# Changes to a nanobody against ribosomal RNA small subunit methyltransferase G

The target is ribosomal RNA small subunit methyltransferase G from Synechococcus sp.

Target sequence: MKKADPPASEPPELEALWSSWLVDLGWQPSEPQQQQLQQLYSLVMAGNRTQNLTRITDPIDFWEKHLWDSLRGLRLLGSWDEIQAQPWRGIDIGTGAGFPGIPAQIALPQAHFTLLDSSQRKIAFVQEVLQQLSLAQARAVAQRAEIWGQDPQERGSYDLALARAVAAAEICAEYCLPLLKVGGRAILYRGHWTEAEAQTLKRALSLLGGKLIHVEAFTTPHSHGMRHCLLLEKVAPTPACYPRPPGIPKRQPLGQDKRR

Starting nanobody, numbered sequentially along the chain: ELQLVESGGGLVQAGGSLTVSCAASGFALSTVISGWSRQAPGKERELVAMISSGGATSYADTVEGRFTISRDNAKNTLYLQMNSLKPEDTAMYYCVAYRRTPRGGIIMMEEYWGQGTQVTVSG

Folding the sequences together gives this model.
């Protein structure tokens, strides 16, 4: 795999779908970015032969659920011209096989993403992808979010946090908010979203120094699935006791209703 | 060599207090995240208290208000003051430290553990 040229051909469906992104996403990748996204697919499929990185192997499903979905959330930050002009210091919490973080880094070449996951094996794969795609501005980190959020070099230092398929929204908020600068933002990727979940999240955010700024509902362009992206903003410093020790956020999530 | 050595465990009556300590050598506790984990018989380890290199503390909900973690940088020693002890607090108590270790372009936070000190709460 290393040193090899990219696959000899792109799947025809992926090539056709890049042009549709202008309508569906408001942006389309440049030719070099298209090559990086195509190679990302090939690298994930190759890595999937020895690890269970993703169940999504069909090219059209991968395009929609890993590539398009990752980038759709970034629209919550503004116009593509504005987003791409900034040197975001970003973090992808629970990056897994590199999503949404690697597509975000490809789309935002001036950004510096930290790709965080507790699985050393997944992070070794992510580092390989970063090297193969020449994404030197990104870094891979093998650690728990609860530990990373208490590291003085990292706490309060990020402009942007991303979390997809990690945990309930209030748990993700406890992972993200300690890492953000005041004024920094988090994007949480959700499928369904309810008012009860929103109230739980808002209670957790009040403890963490954050606010829920926006909830954006949309449908996916091919499977027509309902999706939501949540935009959180850090409006005050997060109390030093958060994040709580590893495992506690999941076992005892913040924001739970006391039931009257 | 990096070492963490716990002491101060023992038998205590329910409602009582006990302080355990952890002497670190080979590195400064002021440069790492450290904490106390416990393991009761037949149960998984549970990190119950943490202190950052800058001194910020956090606790598991089951011990908050009863346990206090502190660090003496001059003695390079970590403490856990345990008050209002319950039989459920009976466990082996381990000191743990998390150190940043660069490895081939990856940043790893390696865990270092002591041997543990037994705390038994009767009654």
């Amino acid at each position: 795999m290393k040193k090899a040229d990219p696959p000899a051909s792109e799947p025809p469906e992926l090539e056709a779908l890049w042009s549709s992104w202008l309508v569906d996403l408001g942006w389309q990748p440049s030719e070099p970015q298209q090559q990086q996204l195509q190679q990302l697919y090939s690298l994930v499929m190759a890595g999937n032969r020895t690890q269970n990185l993703t169940r999504i192997t069909d090219p059209i499903d991968f395009w929609e659920k890993h590539l398009w979905d990752s980038l759709r959330g970034l629209r919550l930050l503004g116009s593509w011209d504005e987003i791409q002009a900034q040197p975001w210091r970003g973090i992808d919490i629970g990056t897994g096989a590199g999503f949404p973080g690697i597509p975000a880094q490809i789309a935002l070449p001036q950004a510096h993403f930290t790709l965080l996951d507790s699985s050393q094996r997944k992070i070794a794969f992510v580092q390989e992808v970063l090297q193969q795609l020449s994404l030197a501005q990104a870094r891979a980190v093998a650690q728990r979010a609860e530990i990373w959020g208490q590291d003085p070099q990292e706490r309060g230092s990020y402009d942007l946090a991303l979390a997809r398929a990690v945990a309930a929204a209030e748990i993700c908020a406890e992972y993200c908010l300690p890492l953000l600068k005041v004024g920094g933002r988090a994007i949480l990727y959700r499928g369904h979203w309810t008012e009860a979940e929103a109230q739980t999240l808002k209670r957790a955010l009040s403890l963490l120094g954050g606010k829920l700024i926006h909830v954006e509902a949309f449908t996916t362009p091919h499977s027509h699935g309902m999706r939501h992206c949540l935009l959180l903003e850090k409006v005050a410093p997060t109390p030093a006791c958060y994040p709580r020790p590893p495992g506690i956020p999941k076992r005892q999530p913040l924001g739970q209703d006391k039931r009257r | 060599e990096l070492q963490l050595v716990e002491s101060g465990g023992g038998l205590v009556q329910a409602g009582g207090s006990l302080t355990v300590s952890c002497a670190a050598s080979g590195f400064a506790l002021s440069t790492v995240i450290s904490g106390w984990s416990r393991q009761a018989p037949g149960k998984e380890r549970e990190l119950v208290a943490m202190i950052s290199s800058g001194g910020a503390t956090s606790y598991a909900d089951t011990v908050e208000g009863r346990f206090t973690i502190s660090r003496d940088n001059a003695k390079n020693t970590l403490y856990l003051q345990m008050n209002s002890l319950k039989p459920e607090d009976t466990a082996m108590y381990y000191c743990v430290a998390y150190r940043r270790t660069p490895r081939g372009g990856i940043i790893m936070m390696e865990e270092y553990w002591g041997q543990g000190t037994q705390v038994t709460v009767s009654g």

All structures and outcomes here come from computational prediction rather than laboratory measurement.

## Trial 1: p.Ile33Tyr

Is the p.Ile33Tyr variant predicted to hold on to the target more tightly?

Result: Seemingly not; its modelled grip loosens greatly. In the binder's CDR1, Ile33 rests against target Ile147, Gln150 and Asp151. With tyrosine, no reliable binding arrangement emerges, perhaps because the ring is too bulky for this spot. The starting design remains the baseline.

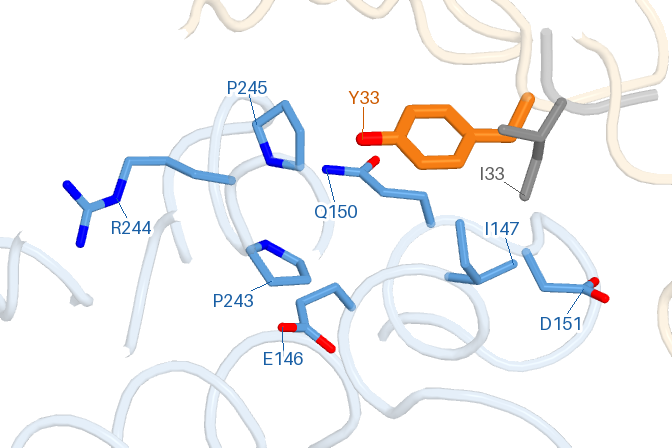
The p.Ile33Tyr site near target Ile147, Gln150 and Asp151, with the old side chain gray, the new one orange and target residues blue. In every panel, a dashed line is a polar contact in that particular model; the description keeps to bonds found in a majority of the models.

## Trial 2: p.Ser52Asn

Is predicted binding gained or reduced with p.Ser52Asn?

Result: Gained, by a wide margin. The binder's Ser52, in CDR2, only grazes target Gln150. Asparagine hydrogen-bonds to that residue's backbone and sits against both it and target Pro152. The longer amide side chain probably spans a gap that serine cannot. This variant becomes the baseline.

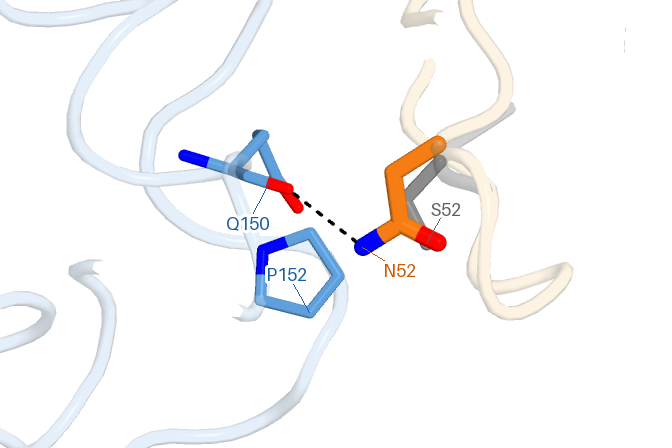
The p.Ser52Asn change beside target Gln150 and Pro152.

## Trial 3: p.Met50Asp, p.Ser53Trp and p.Ser58Ile

How does predicted affinity respond to p.Met50Asp, p.Ser53Trp and p.Ser58Ile together?

Result: Predicted affinity falls steeply. In the baseline's CDR2, Met50 lies against target Gln150 and Pro245, Ser53 brushes target Pro152, and Ser58 hydrogen-bonds to the target backbone at Cys241 and Pro243. The variant cannot be placed with confidence. Putting a charge where methionine packs may be costly, but no single change can be blamed. None is kept.

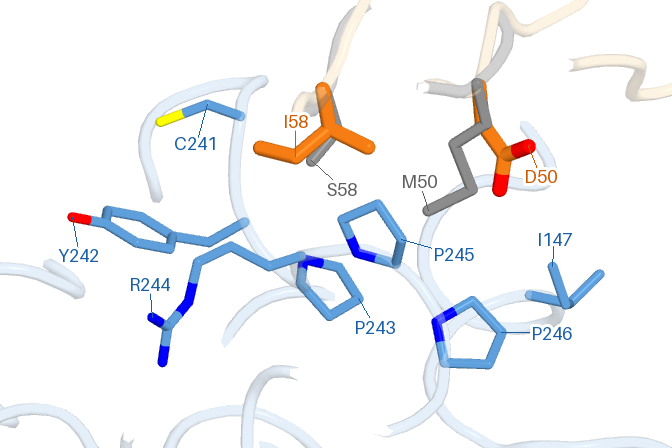
The p.Ser58Ile and p.Met50Asp changes laid onto the earlier design's pose, near target Ile147, Cys241, Pro243 and Pro245.

## Trial 4: p.Ile33Val

What does p.Ile33Val do to modelled binding?

Result: It impairs predicted binding. Valine, one carbon smaller than isoleucine, still meets target Gln150 but no longer Ile147 or Asp151. Binder Ser58 also loses its hydrogen bond to the backbone of target Pro243. Valine appears too short to fill this CDR1 site, and the baseline stands.

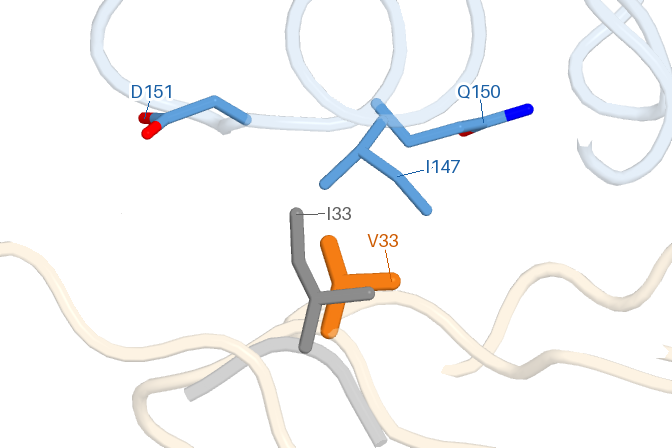
The p.Ile33Val change with target Ile147, Gln150 and Asp151.

## Trial 5: p.Ser58Gly, p.Tyr59Asn and p.Ile107Phe

Relative to the baseline, would p.Ser58Gly, p.Tyr59Asn and p.Ile107Phe be expected to raise or lower binding?

Result: Lower it, most likely, and by a lot. In the baseline's CDR2, Ser58 hydrogen-bonds to the target backbone, and Tyr59 skims target Arg244 and Pro245. In CDR3, Ile107 nestles against target Arg139, Val141 and Trp148. The variant yields no trustworthy complex. Glycine lacks serine's hydroxyl and phenylalanine may crowd its site, but the effects cannot be separated. All three changes are dropped.

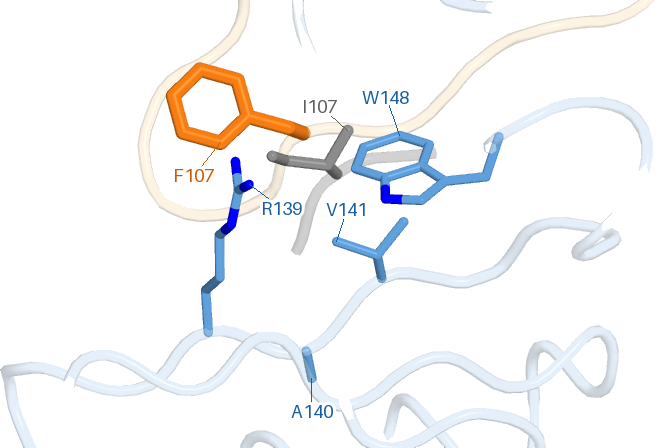
The p.Ile107Phe change among target Arg139, Ala140, Val141 and Trp148.

## Trial 6: p.Gly54Ala

Would you expect p.Gly54Ala to help this binder engage the target?

Result: Yes, it is predicted to help. Glycine and alanine at this CDR2 position both make only glancing contact with target Pro152, so the contacts do not explain the gain. Alanine allows fewer backbone shapes and might steady the loop. The change joins the baseline.

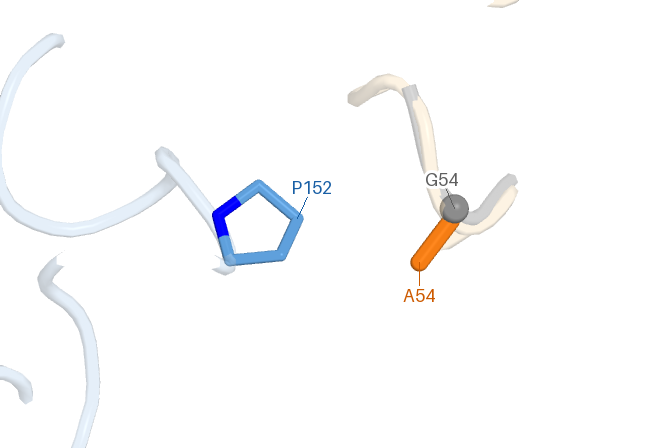
The p.Gly54Ala change next to target Pro152.

## Trial 7: p.Ala56Arg

Does the p.Ala56Arg variant hold the target more tightly in the prediction?

Result: Seemingly not; its computed grip is much looser. The binder's Ala56, in CDR2, scarcely reaches target Ala240. Arginine makes fuller contact there, but the salt bridge between binder framework Glu46 and target Arg251 disappears. The long, charged side chain may shift how the nanobody sits, at a cost outweighing the local contact. The baseline keeps alanine.

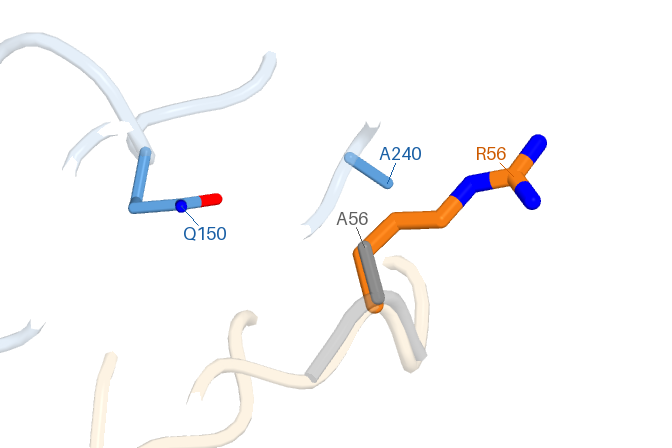
The p.Ala56Arg change near target Gln150 and Ala240.

## Trial 8: p.Ile33Leu

Is modelled binding gained or reduced with p.Ile33Leu?

Result: Reduced, and sharply. Leucine in CDR1 retains contact with target Ile147 and Gln150 but misses Asp151, while binder Met50 and Asn52 stop packing against target Gln150. Leucine is the same size as isoleucine but branches farther from the backbone, suggesting that shape matters here as well as volume. Isoleucine stays.

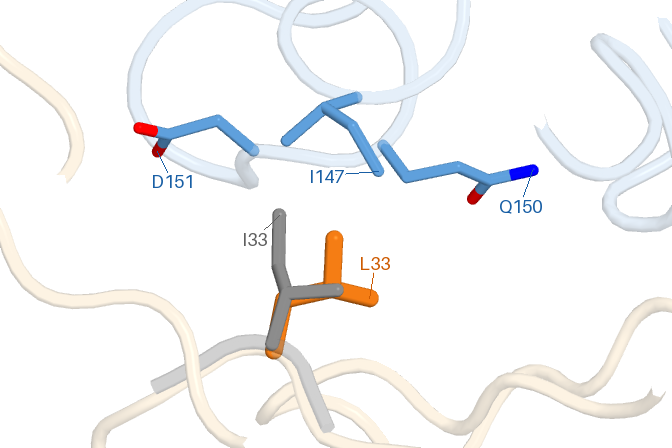
The p.Ile33Leu change alongside target Ile147, Gln150 and Asp151.

## Trial 9: p.Ala56Gly

What happens to predicted affinity with p.Ala56Gly?

Result: Predicted affinity holds about steady. Removing this CDR2 methyl group ends a faint contact with target Ala240, and binder Asn52 gains a hydrogen bond to target Gln150. Alanine's side chain seems to contribute little, even though the position takes arginine poorly. The baseline is unchanged.

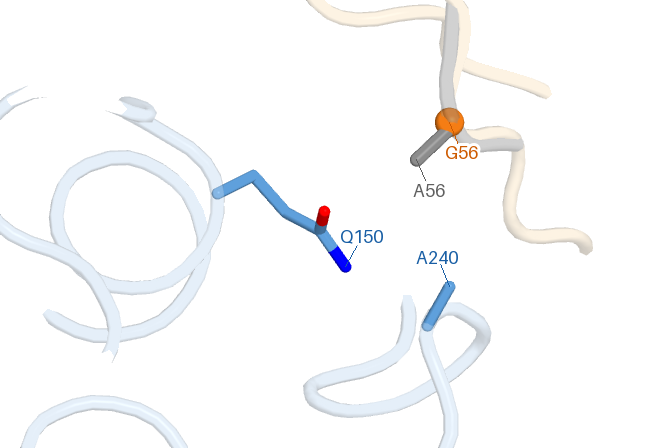
The p.Ala56Gly site with target Gln150 and Ala240.

## Trial 10: p.Ile107Glu

What does p.Ile107Glu do to the nanobody's predicted binding?

Result: It leaves predicted binding essentially unchanged. Glutamate in CDR3 preserves the backbone-to-backbone hydrogen bonds with target Ala140 and Ala142 and still leans on Val141. It gives up target Trp148, while binder Met109 picks up contact with target Asp151. Backbone pairing needs no particular side-chain chemistry, which may explain the tolerance. The change is not adopted.

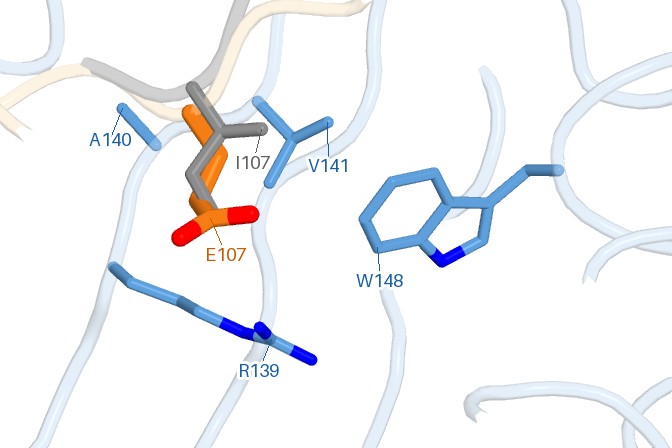
The p.Ile107Glu change beside target Arg139, Ala140, Val141 and Trp148.

## Trial 11: p.Met109Leu

Compared with the baseline, would p.Met109Leu be expected to raise or lower binding?

Result: Neither; predicted binding stays about the same. Like methionine, leucine at this CDR3 position hydrogen-bonds through its backbone to target Gln143 and rests against Gln143 and Trp148. Contact with target Ile147 is lost, apparently at little cost. The baseline retains methionine.

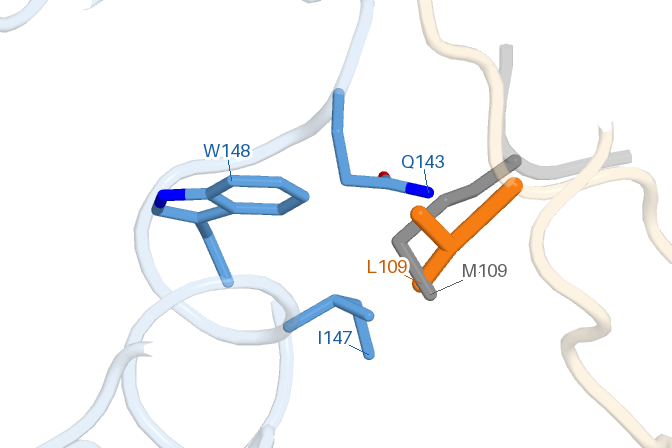
The p.Met109Leu change near target Gln143, Ile147 and Trp148.

## Trial 12: p.Asn52Ala

Would you expect p.Asn52Ala to help the binder engage the target?

Result: No, it is predicted to hinder engagement severely. Alanine cannot form asparagine's hydrogen bond to the backbone of target Gln150. It hardly reaches that residue and loses target Pro152, and neighbouring binder Met50 also parts from target Gln150. This supports the idea that the amide anchors CDR2, and asparagine stays.

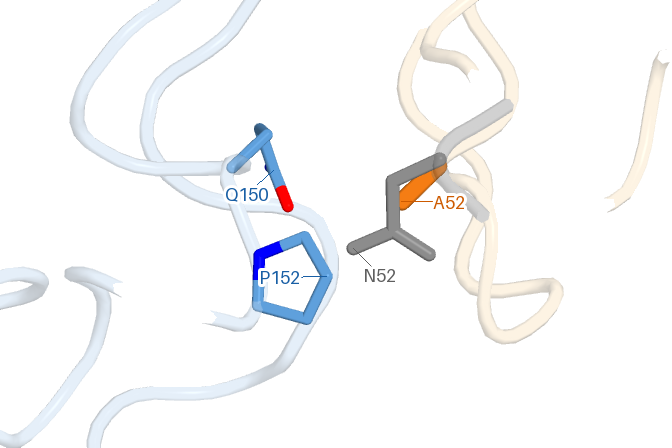
The p.Asn52Ala change with target Gln150 and Pro152.

## Trial 13: p.Ser58Ala, p.Pro102Thr and p.Met109Leu

Is a variant with p.Ser58Ala, p.Pro102Thr and p.Met109Leu predicted to hold on more tightly?

Result: Seemingly yes; its modelled grip is far tighter. In this baseline's CDR2, Ser58 simply rests on target Cys241, as does alanine. In CDR3, neither Pro102 nor Thr102 has a lasting target contact, and Leu109 keeps target Gln143 but loses Ile147 and Trp148. Packing also lapses between binder Asn52 and target Gln150, and between binder Met108 and target Gln120.

These contacts do not account for the gain. Since p.Met109Leu alone is neutral, the benefit presumably involves one or both of the other changes, possibly in combination with it. All three enter the baseline.

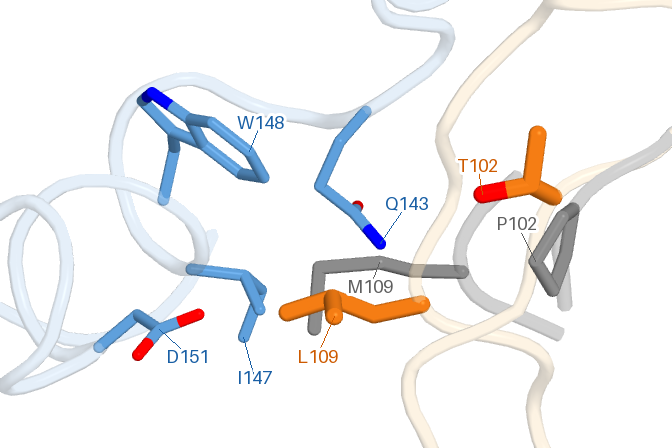
The p.Met109Leu and p.Pro102Thr changes, shown with target Gln143, Ile147, Trp148 and Asp151.

## Trial 14: p.Ala58Leu

Is computed binding gained or reduced with p.Ala58Leu?

Result: Reduced. The larger CDR2 side chain trades target Cys241 for Gln150, Arg244 and Pro245, and binder Met50 switches from target Pro245 to Ile147. In the binder's framework, Glu46 loses its salt bridge to target Arg251, and Ala60 leaves target Ile248. Leucine seems to win its contacts by displacing others, so the baseline stands.

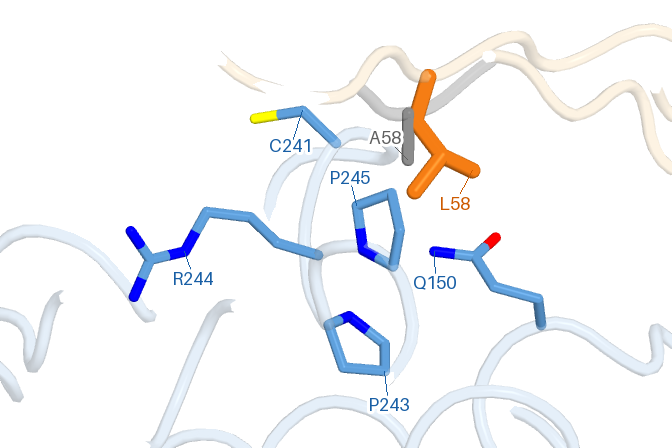
The p.Ala58Leu change among target Gln150, Cys241, Arg244 and Pro245.

## Trial 15: p.Asn52Arg

How does predicted affinity shift with p.Asn52Arg?

Result: Predicted affinity falls a long way. Arginine in CDR2 hydrogen-bonds to target Gln150 and lies against it, but asparagine's bond to that residue's backbone is gone, as is its contact with target Pro152. The new positive charge also sits near target Arg155, where repulsion probably adds to the loss. The change is discarded.

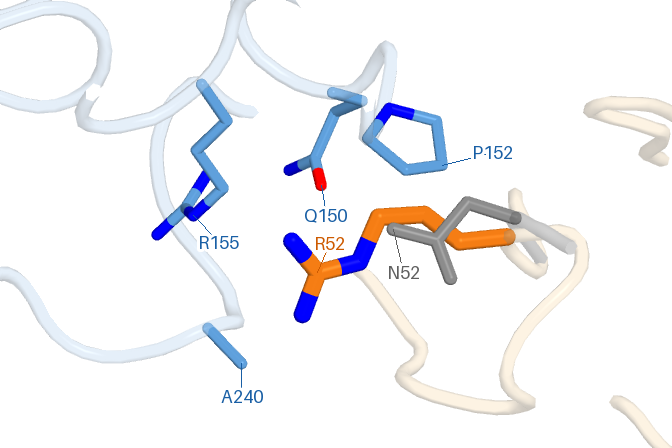
The p.Asn52Arg change near target Gln150, Pro152 and Arg155.

## Trial 16: p.Ile107Glu

What does p.Ile107Glu do to modelled binding on the current baseline?

Result: Again, it leaves predicted binding about the same. This time the CDR3 glutamate forms a salt bridge with target Arg139 and gives up packing against both Val141 and Trp148. Backbone pairing with target Ala140 and Ala142 persists, and the charge pair may offset the lost hydrophobic contact. Isoleucine is retained.

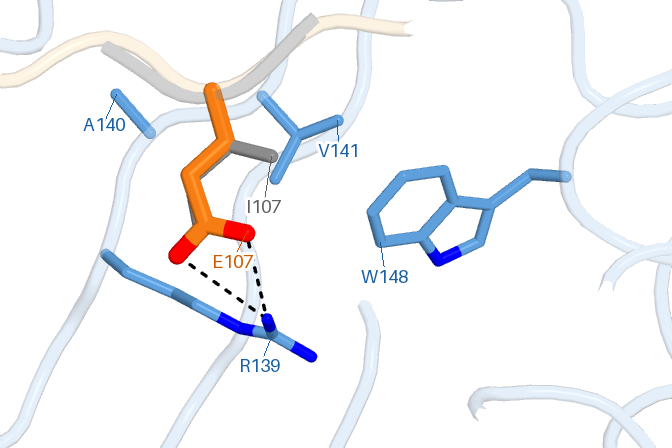
The p.Ile107Glu change with target Arg139, Ala140, Val141 and Trp148.

## Which design comes out best?

The best design carries p.Ser52Asn, p.Gly54Ala, p.Ser58Ala, p.Pro102Thr and p.Met109Leu. Its predicted binding is far better than that of the starting nanobody, and its interface is modelled with confidence.

Final sequence: ELQLVESGGGLVQAGGSLTVSCAASGFALSTVISGWSRQAPGKERELVAMINSAGATAYADTVEGRFTISRDNAKNTLYLQMNSLKPEDTAMYYCVAYRRTTRGGIIMLEEYWGQGTQVTVSG

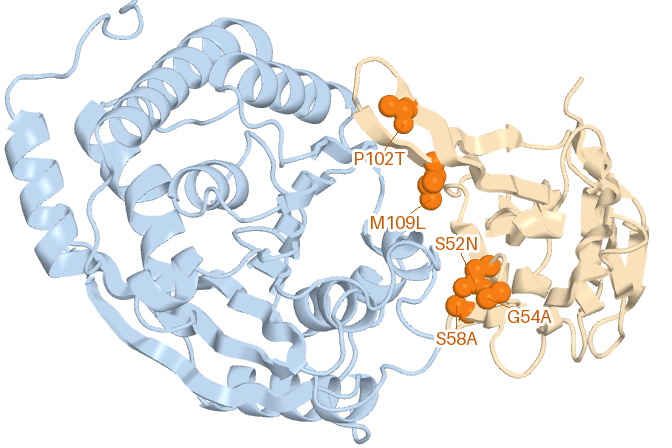
The whole final complex, with the target pale blue, the binder pale orange and side chains that differ from the start as orange spheres.

## What does this target want from a binder?

The predictions favor a precise fit around target Ile147 and Gln150 to Pro152. Binder position 33 does best with isoleucine, ahead of valine, leucine and tyrosine. Position 52 favors asparagine, which reaches the backbone of target Gln150, over serine, alanine or arginine. Elsewhere in CDR2, alanine is favored at 54, and small side chains suit 56 and 58.

In the modelled CDR3, binder residue 107 pairs with the backbone of target Ala140 and Ala142, accepting isoleucine or glutamate. Binder residue 109 bonds to target Gln143 as either methionine or leucine.

Several untested binder residues also carry the predicted interface. Hydrophobic Ile106 meets the target helix around Ile123, Leu47 covers target Pro245 and Pro246, and Tyr98 lies on target Ile147. Binder Arg100 pairs with target Asp151 and Glu154, while binder Glu46 and Asp61 pair with target Arg251 and Arg244, respectively.

The predictions argue against reshaping binder Ile33, bringing positive charge near target Arg155, or adding bulk at binder positions 56 and 58, where extra local contact comes with the loss of a framework salt bridge.